# Mutating a minibinder against an Actinoplanes carrier domain-containing protein

Target, a carrier domain-containing protein from Actinoplanes: MSTHTIGELTDLIRETIGDDDSIDLDRDIRDIPLVDIGVDSLAKLELAAALRHRYGVVTPDEVLDTLDTPGDILTWVNRTLVAVA

Starting binder: SLDPRTRAHLSIIRRALEEEAEVYRWLLRVLRRMSPEQRLELAAEVAEELRRGPEGRAERVRRIVARYQ

Predicted structure:
């Protein structure tokens, strides 16, 4: 039943990268490369760990490496949760 | 931008701390505030420590991190 929104993912990203006024997360970030909004490789690992903790979604390293935008992550998370349900 | 060696160490650490996911998440937050060179050093030391066995892993990781603080 759960379908997670870009807003929920944006909040999780904000929690992961912390407060940085130079990065505007209040815009539509769906198609912006993660690196351009402050989510570098280490932050991606943090985000993957947070996805597991909050939603139970396990993202293999190989899959994580293919996810380049918040939209990519959102699609992966929602697809994974639907398949389990 | 993450050194491949550091990433390899973190993959080992993640699997070893599977039952202590909060410790792993905390370690990642610590590493984020460190230089690339310090990240590699700490990750390598933690990975090596966790290969030594499963007992008291959370405490052993915290002890190592304390030396870098």

All structures and outcomes here were computed predictions, and none was confirmed by experiment.

## 1. R25->P

Binder R25, in helix 2, lay against target A49, A50 and H53 and hydrogen-bonded to the histidine. Benchmarked against the starting design, the R25->P candidate ranked far lower for predicted binding. It had no reliable docked position, probably because proline lacks the backbone NH that a helix needs.

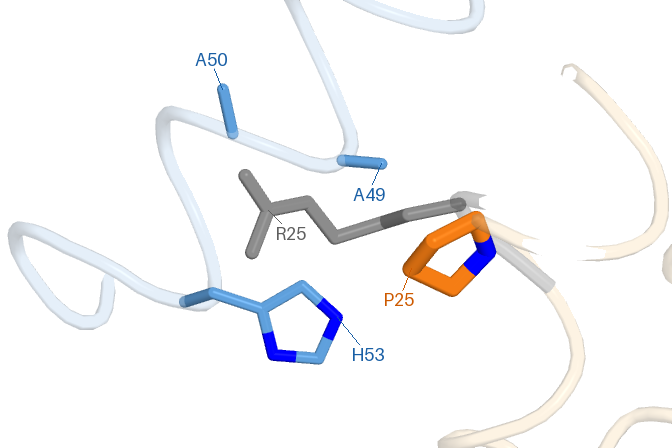
R25->P beside target A49, A50 and H53, with the old side chain gray, the new one orange and target residues blue. Dashes in these pictures mark polar contacts in a single prediction; some don't hold up in repeat predictions, and the text doesn't count them.

## 2. L28->N

Binder L28, a turn further along, rested on target L45 and E46. Predicted binding after L28->N was sharply reduced. The binder could not be placed with confidence, suggesting that a polar amide was a poor substitute for leucine's hydrocarbon.

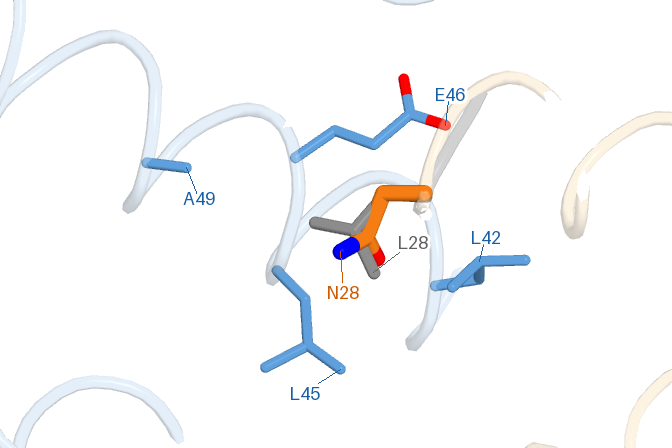
L28->N laid onto the earlier pose, near target L42, L45, E46 and A49.

## 3. R25->M

Methionine replaced the binder arginine that lay across target A49, A50 and H53. With R25->M in place, the target was predicted to be engaged better than by the starting design, and this became the best design so far.

M25 kept all three neighbors without the hydrogen bond. Binder A21 and E22 now reached target H53, and binder R29 formed a salt bridge with target E46, while binder R32 left target I17. A flexible, nonpolar side chain probably suited the two alanines better than a charged one.

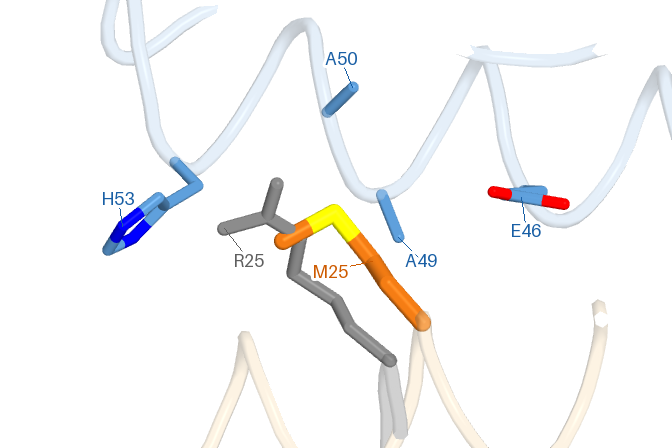
R25->M with target E46, A49, A50 and H53.

## 4. E19->P

Binder E19 sat in the loop between helices 1 and 2, with no lasting target contact. E19->P was predicted to be about neutral for binding relative to the best design so far, and was not kept. Proline made no lasting contact either, and binder A21 lost touch with target H53. The loop apparently tolerated a rigid residue.

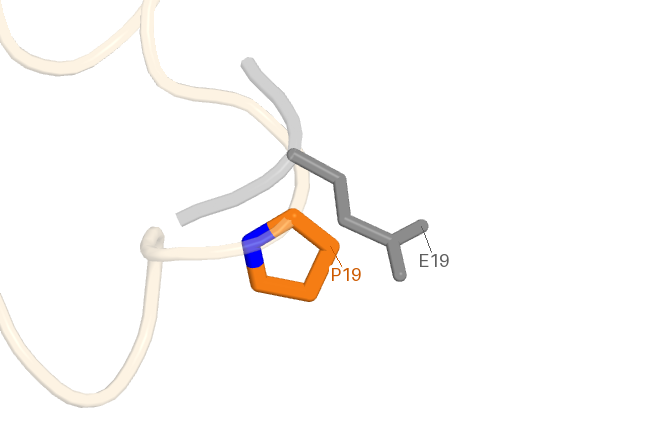
E19->P, with no target residue near enough to draw.

## 5. A21->V

Binder A21, in helix 2, touched target H53. Against the best design so far, the A21->V candidate ranked about equally for predicted binding, so alanine stayed. Valine met the same histidine, binder E18 gained a backbone hydrogen bond with target R52, and binder R32 regained target I17. There seemed to be room for valine, but the added contacts brought no clear benefit.

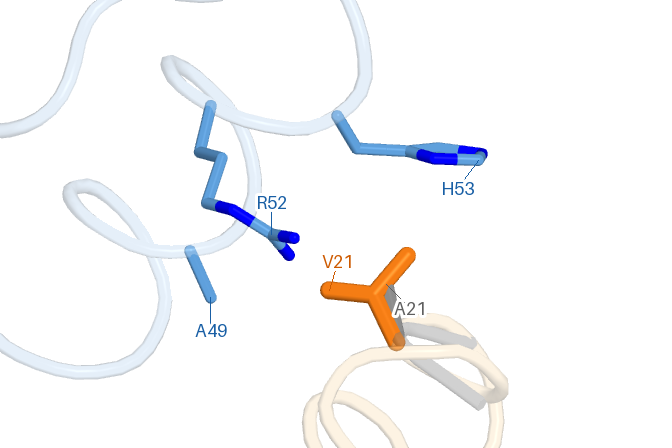
A21->V with target A49, R52 and H53.

## 6. M25->E/R32->Y

Binder M25 covered target A49, A50 and H53. Binder R32, also in helix 2, hydrogen-bonded to the target's T16 backbone, lay against its D40, L42 and A43, and paired with its E46. Computed binding after M25->E/R32->Y fell steeply.

No dependable complex emerged. Adding a negative charge and removing a positive one near target E46 may have been costly, but the two effects could not be separated.

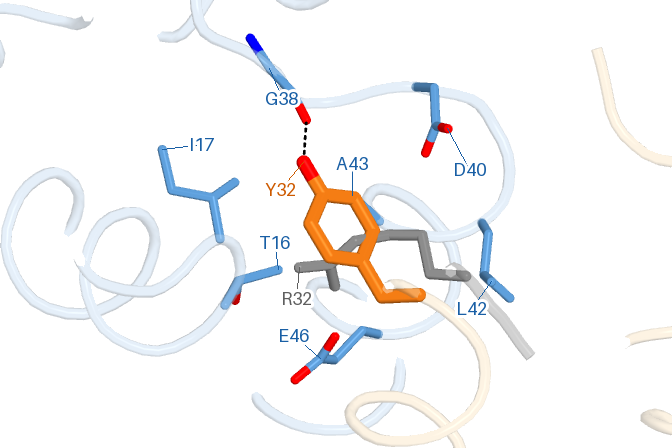
R32->Y with target residues including T16, D40, L42 and E46.

## 7. R29->K/R32->Q

Both binder arginines formed salt bridges with target E46, and R32 also reached the target's T16, D40, L42 and A43. With R29->K/R32->Q in place, the target was engaged about as well in the prediction as by the best design so far, which was retained.

K29 kept the salt bridge and hydrogen-bonded to the backbone of target E15 and T16. Q32 hydrogen-bonded to target D40 and touched target L42, which binder L2 no longer reached. Lysine may have taken over part of R32's role.

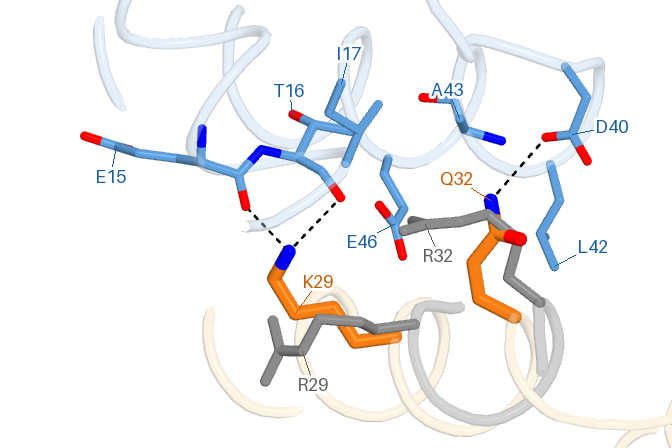
R29->K/R32->Q with target E15, T16, D40, L42 and E46.

## 8. L28->E

Glutamate replaced the binder leucine seated on target L45 and E46. L28->E was predicted to be severely detrimental to binding relative to the best design so far. As with asparagine, the binder found no convincing placement. Burying a carboxylate next to the target's own glutamate probably added repulsion to the loss of nonpolar contact.

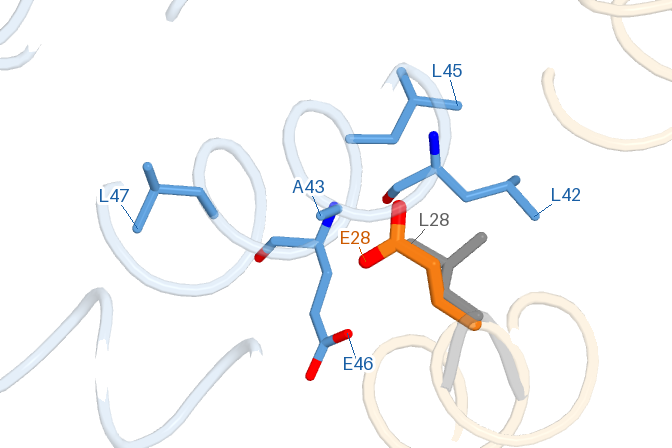
L28->E laid onto the earlier pose, near target L42, L45 and E46.

## 9. E18->P/L28->I

Binder E18, at the end of helix 1, formed a salt bridge with target R52, while binder L28 contacted target L45 and E46. Compared with the best design so far, the E18->P/L28->I candidate ranked lower for predicted binding.

P18 had a backbone hydrogen bond in place of the salt bridge, and I28 kept target E46 but lost L45. Either loss might have outweighed the contacts gained by binder L10, S11 and R14.

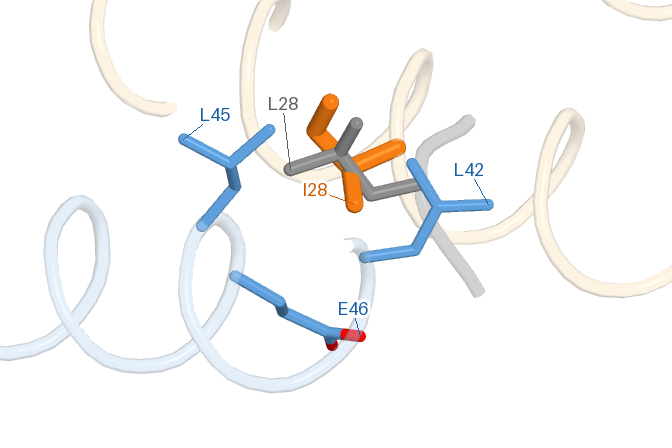
L28->I with target L42, L45 and E46.

## 10. E22->D/M25->E

Binder E22 and M25 both leaned on target H53 from helix 2, with M25 also covering target A49 and A50. Modelled binding after E22->D/M25->E was reduced.

The shorter D22 only grazed the histidine, while E25 hydrogen-bonded to it and still lay over the alanines. Both candidates containing E25 had now lost ground, consistent with a cost for charge on this nonpolar patch, though neither isolated that mutation.

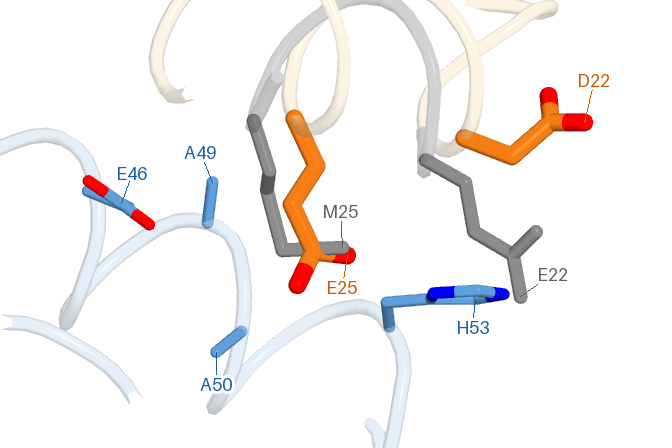
E22->D/M25->E with target E46, A49, A50 and H53.

## 11. L28->T

Threonine took the place of binder L28, the neighbor of target L45 and E46. With L28->T in place, the target was predicted to be engaged worse than by the best design so far. T28 only skimmed target L42 and E46, although binder S11 gained a hydrogen bond to target D61. Together with the earlier replacements, this suggested that both leucine's reach and its nonpolar character mattered.

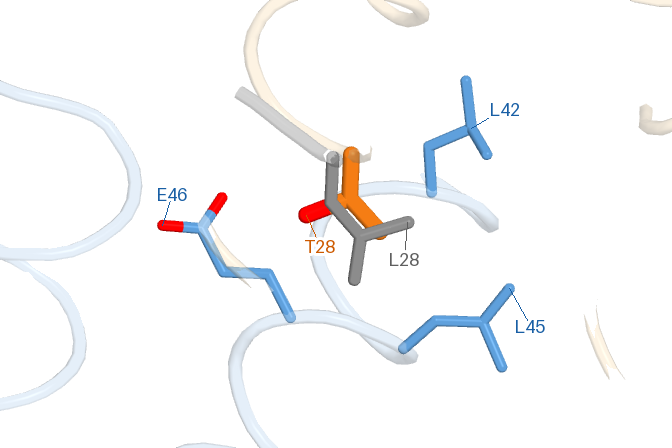
L28->T with target L42, L45 and E46.

## 12. L31->Y

Binder L31, in helix 2, made only glancing contact with target L42. Relative to the best design so far, L31->Y was computed to be highly detrimental to binding. Tyrosine touched that leucine just as lightly, so the contacts did not explain the result. The larger ring may have disturbed the binder's own fold.

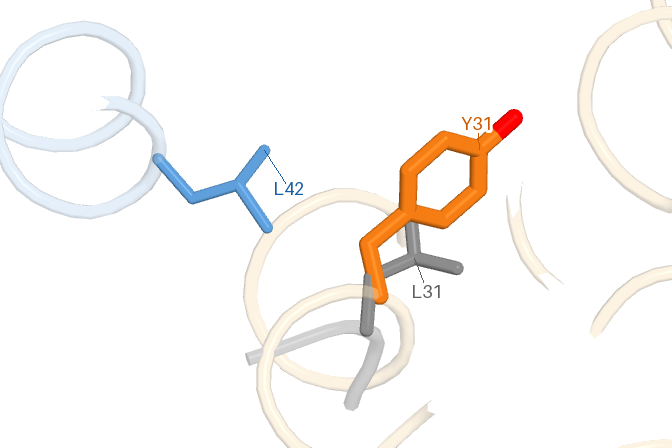
L31->Y with target L42.

## 13. E19->P/R62->E

Neither E19 in the binder's loop nor R62 in its helix 4 held a consistent target contact. The E19->P/R62->E candidate ranked higher for predicted binding than the best design so far, and both mutations were carried forward.

P19 brushed target R52, and E62 made no lasting contact. Binder S11 gained a hydrogen bond to target D61, and binder R14 gained one to the target's T59 backbone while losing its close approach to the like-charged target R52. Binder E18 settled against target A49, and binder E22 left target H53. Since E19->P alone had been neutral, the gain probably required R62->E, acting indirectly by itself or together with the proline.

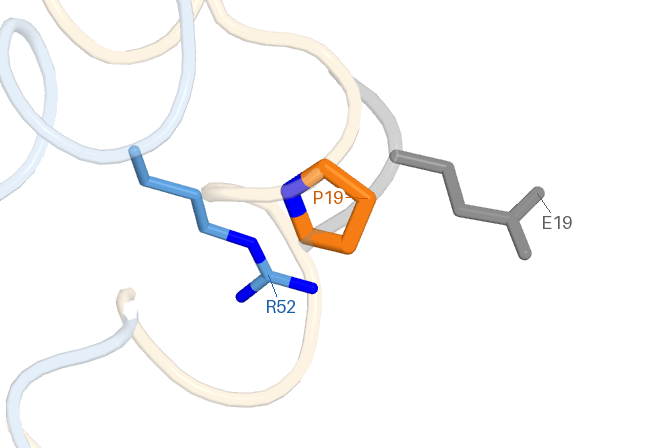
E19->P near target R52, with the old binder laid onto the new pose.

## 14. R7->Q/Y24->F

Binder R7, in helix 1, hydrogen-bonded to target S41, and binder Y24, in helix 2, rested on target A49. Predicted binding after R7->Q/Y24->F was greatly reduced.

Q7 scarcely reached the serine, whereas F24 stayed on the alanine. Binder E18, A21 and M25 lost their packing against target A49, H53 and E46, respectively, though other contacts appeared. Losing either the arginine or the tyrosine hydroxyl could have shifted the fit.

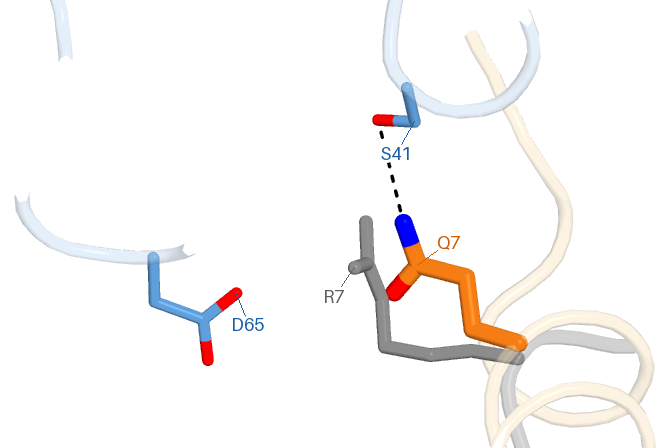
R7->Q with target S41 and D65.

## 15. P19->Q/R39->P

Binder P19 lightly touched target R52, and binder R39, in helix 3, lay against target L42. With P19->Q/R39->P in place, modelled engagement of the target was worse than for the best design so far.

Neither new residue held a target contact, and the recently gained contacts of binder S11, R14 and E18 disappeared. A looser loop, a proline within a helix or the lost leucine contact could each have contributed.

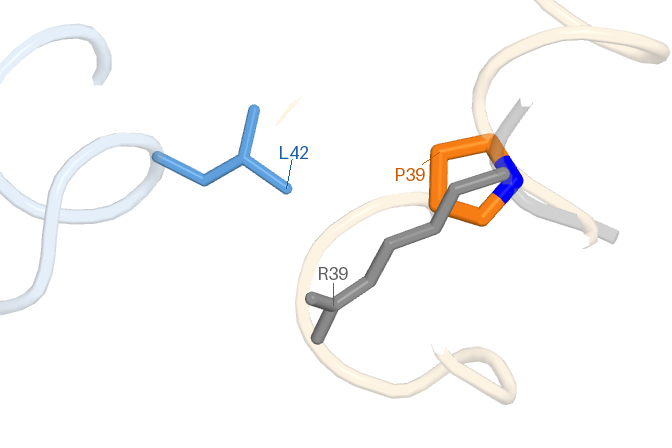
R39->P with target L42.

## 16. P19->D/A21->V

Binder P19 bordered target R52, and binder A21 met target H53. P19->D/A21->V was predicted to be detrimental to binding relative to the best design so far.

D19 had no regular partner. V21 touched target A49 and H53, but binder S11 and R14 lost their hydrogen bonds to target D61 and T59. Valine had been neutral in an earlier design, which pointed tentatively to the replacement of proline.

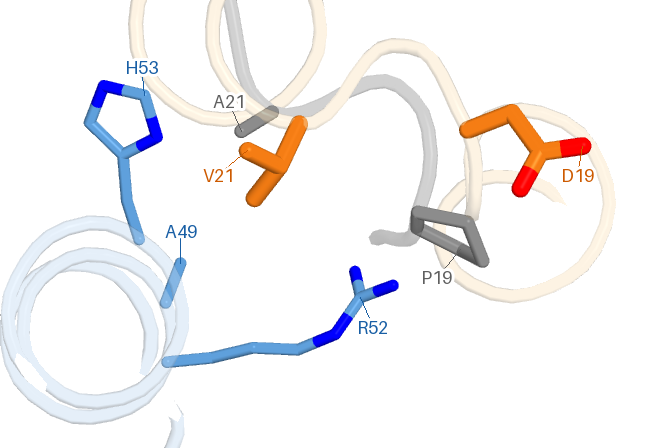
P19->D/A21->V with target A49, R52 and H53.

## 17. L10->I

Binder L10, in helix 1, nestled against target L45. Benchmarked against the best design so far, the L10->I candidate ranked lower for predicted binding. Isoleucine kept that contact, but binder L2 left target S41, and the same two hydrogen bonds from binder S11 and R14 vanished. Branching closer to the backbone may have nudged helix 1 out of position.

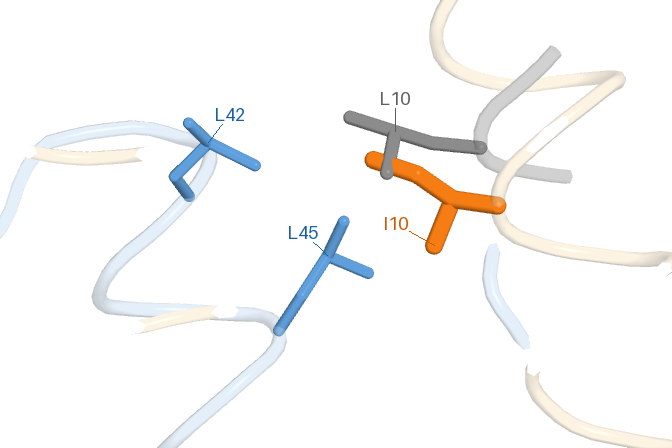
L10->I with target L42 and L45.

## What the predictions favored

The best design overall carried E19->P/R25->M/R62->E and ranked far above the start for predicted binding, with a confidently modelled interface.

Final binder: SLDPRTRAHLSIIRRALEPEAEVYMWLLRVLRRMSPEQRLELAAEVAEELRRGPEGRAERVERIVARYQ

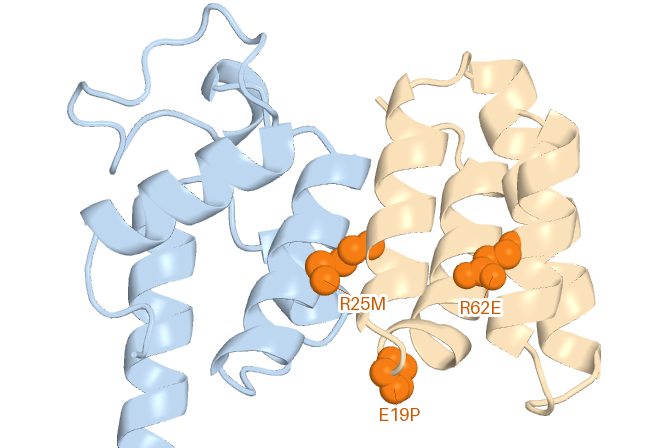
The final complex, with the target pale blue, the binder pale orange and side chains that differ from the start as orange spheres.

The predictions favored a nonpolar center on binder helix 2: leucine at 28 against target L45 and E46, and methionine at 25 over target A49 and A50. Beside them, binder Y24 met target A49, and a small residue at 21 met target H53. Binder L2 and R39 covered target L42, and leucine was preferred to isoleucine at binder position 10.

Around that center, they favored complementary polar groups: binder R29 and R32 at target E46, binder E18 at target R52, binder S11 and R14 at target D61, and binder R7 at target S41. Lysine at 29 with glutamine at 32 served about equally well. Binder P19 and E62 helped as a pair despite making almost no direct contact.

The predictions disfavored proline at binder position 25, polar or acidic residues at 28, and tyrosine at 31. Less certainly, because they came in paired mutations, glutamate at 25 and removal of the loop proline were also changes to avoid.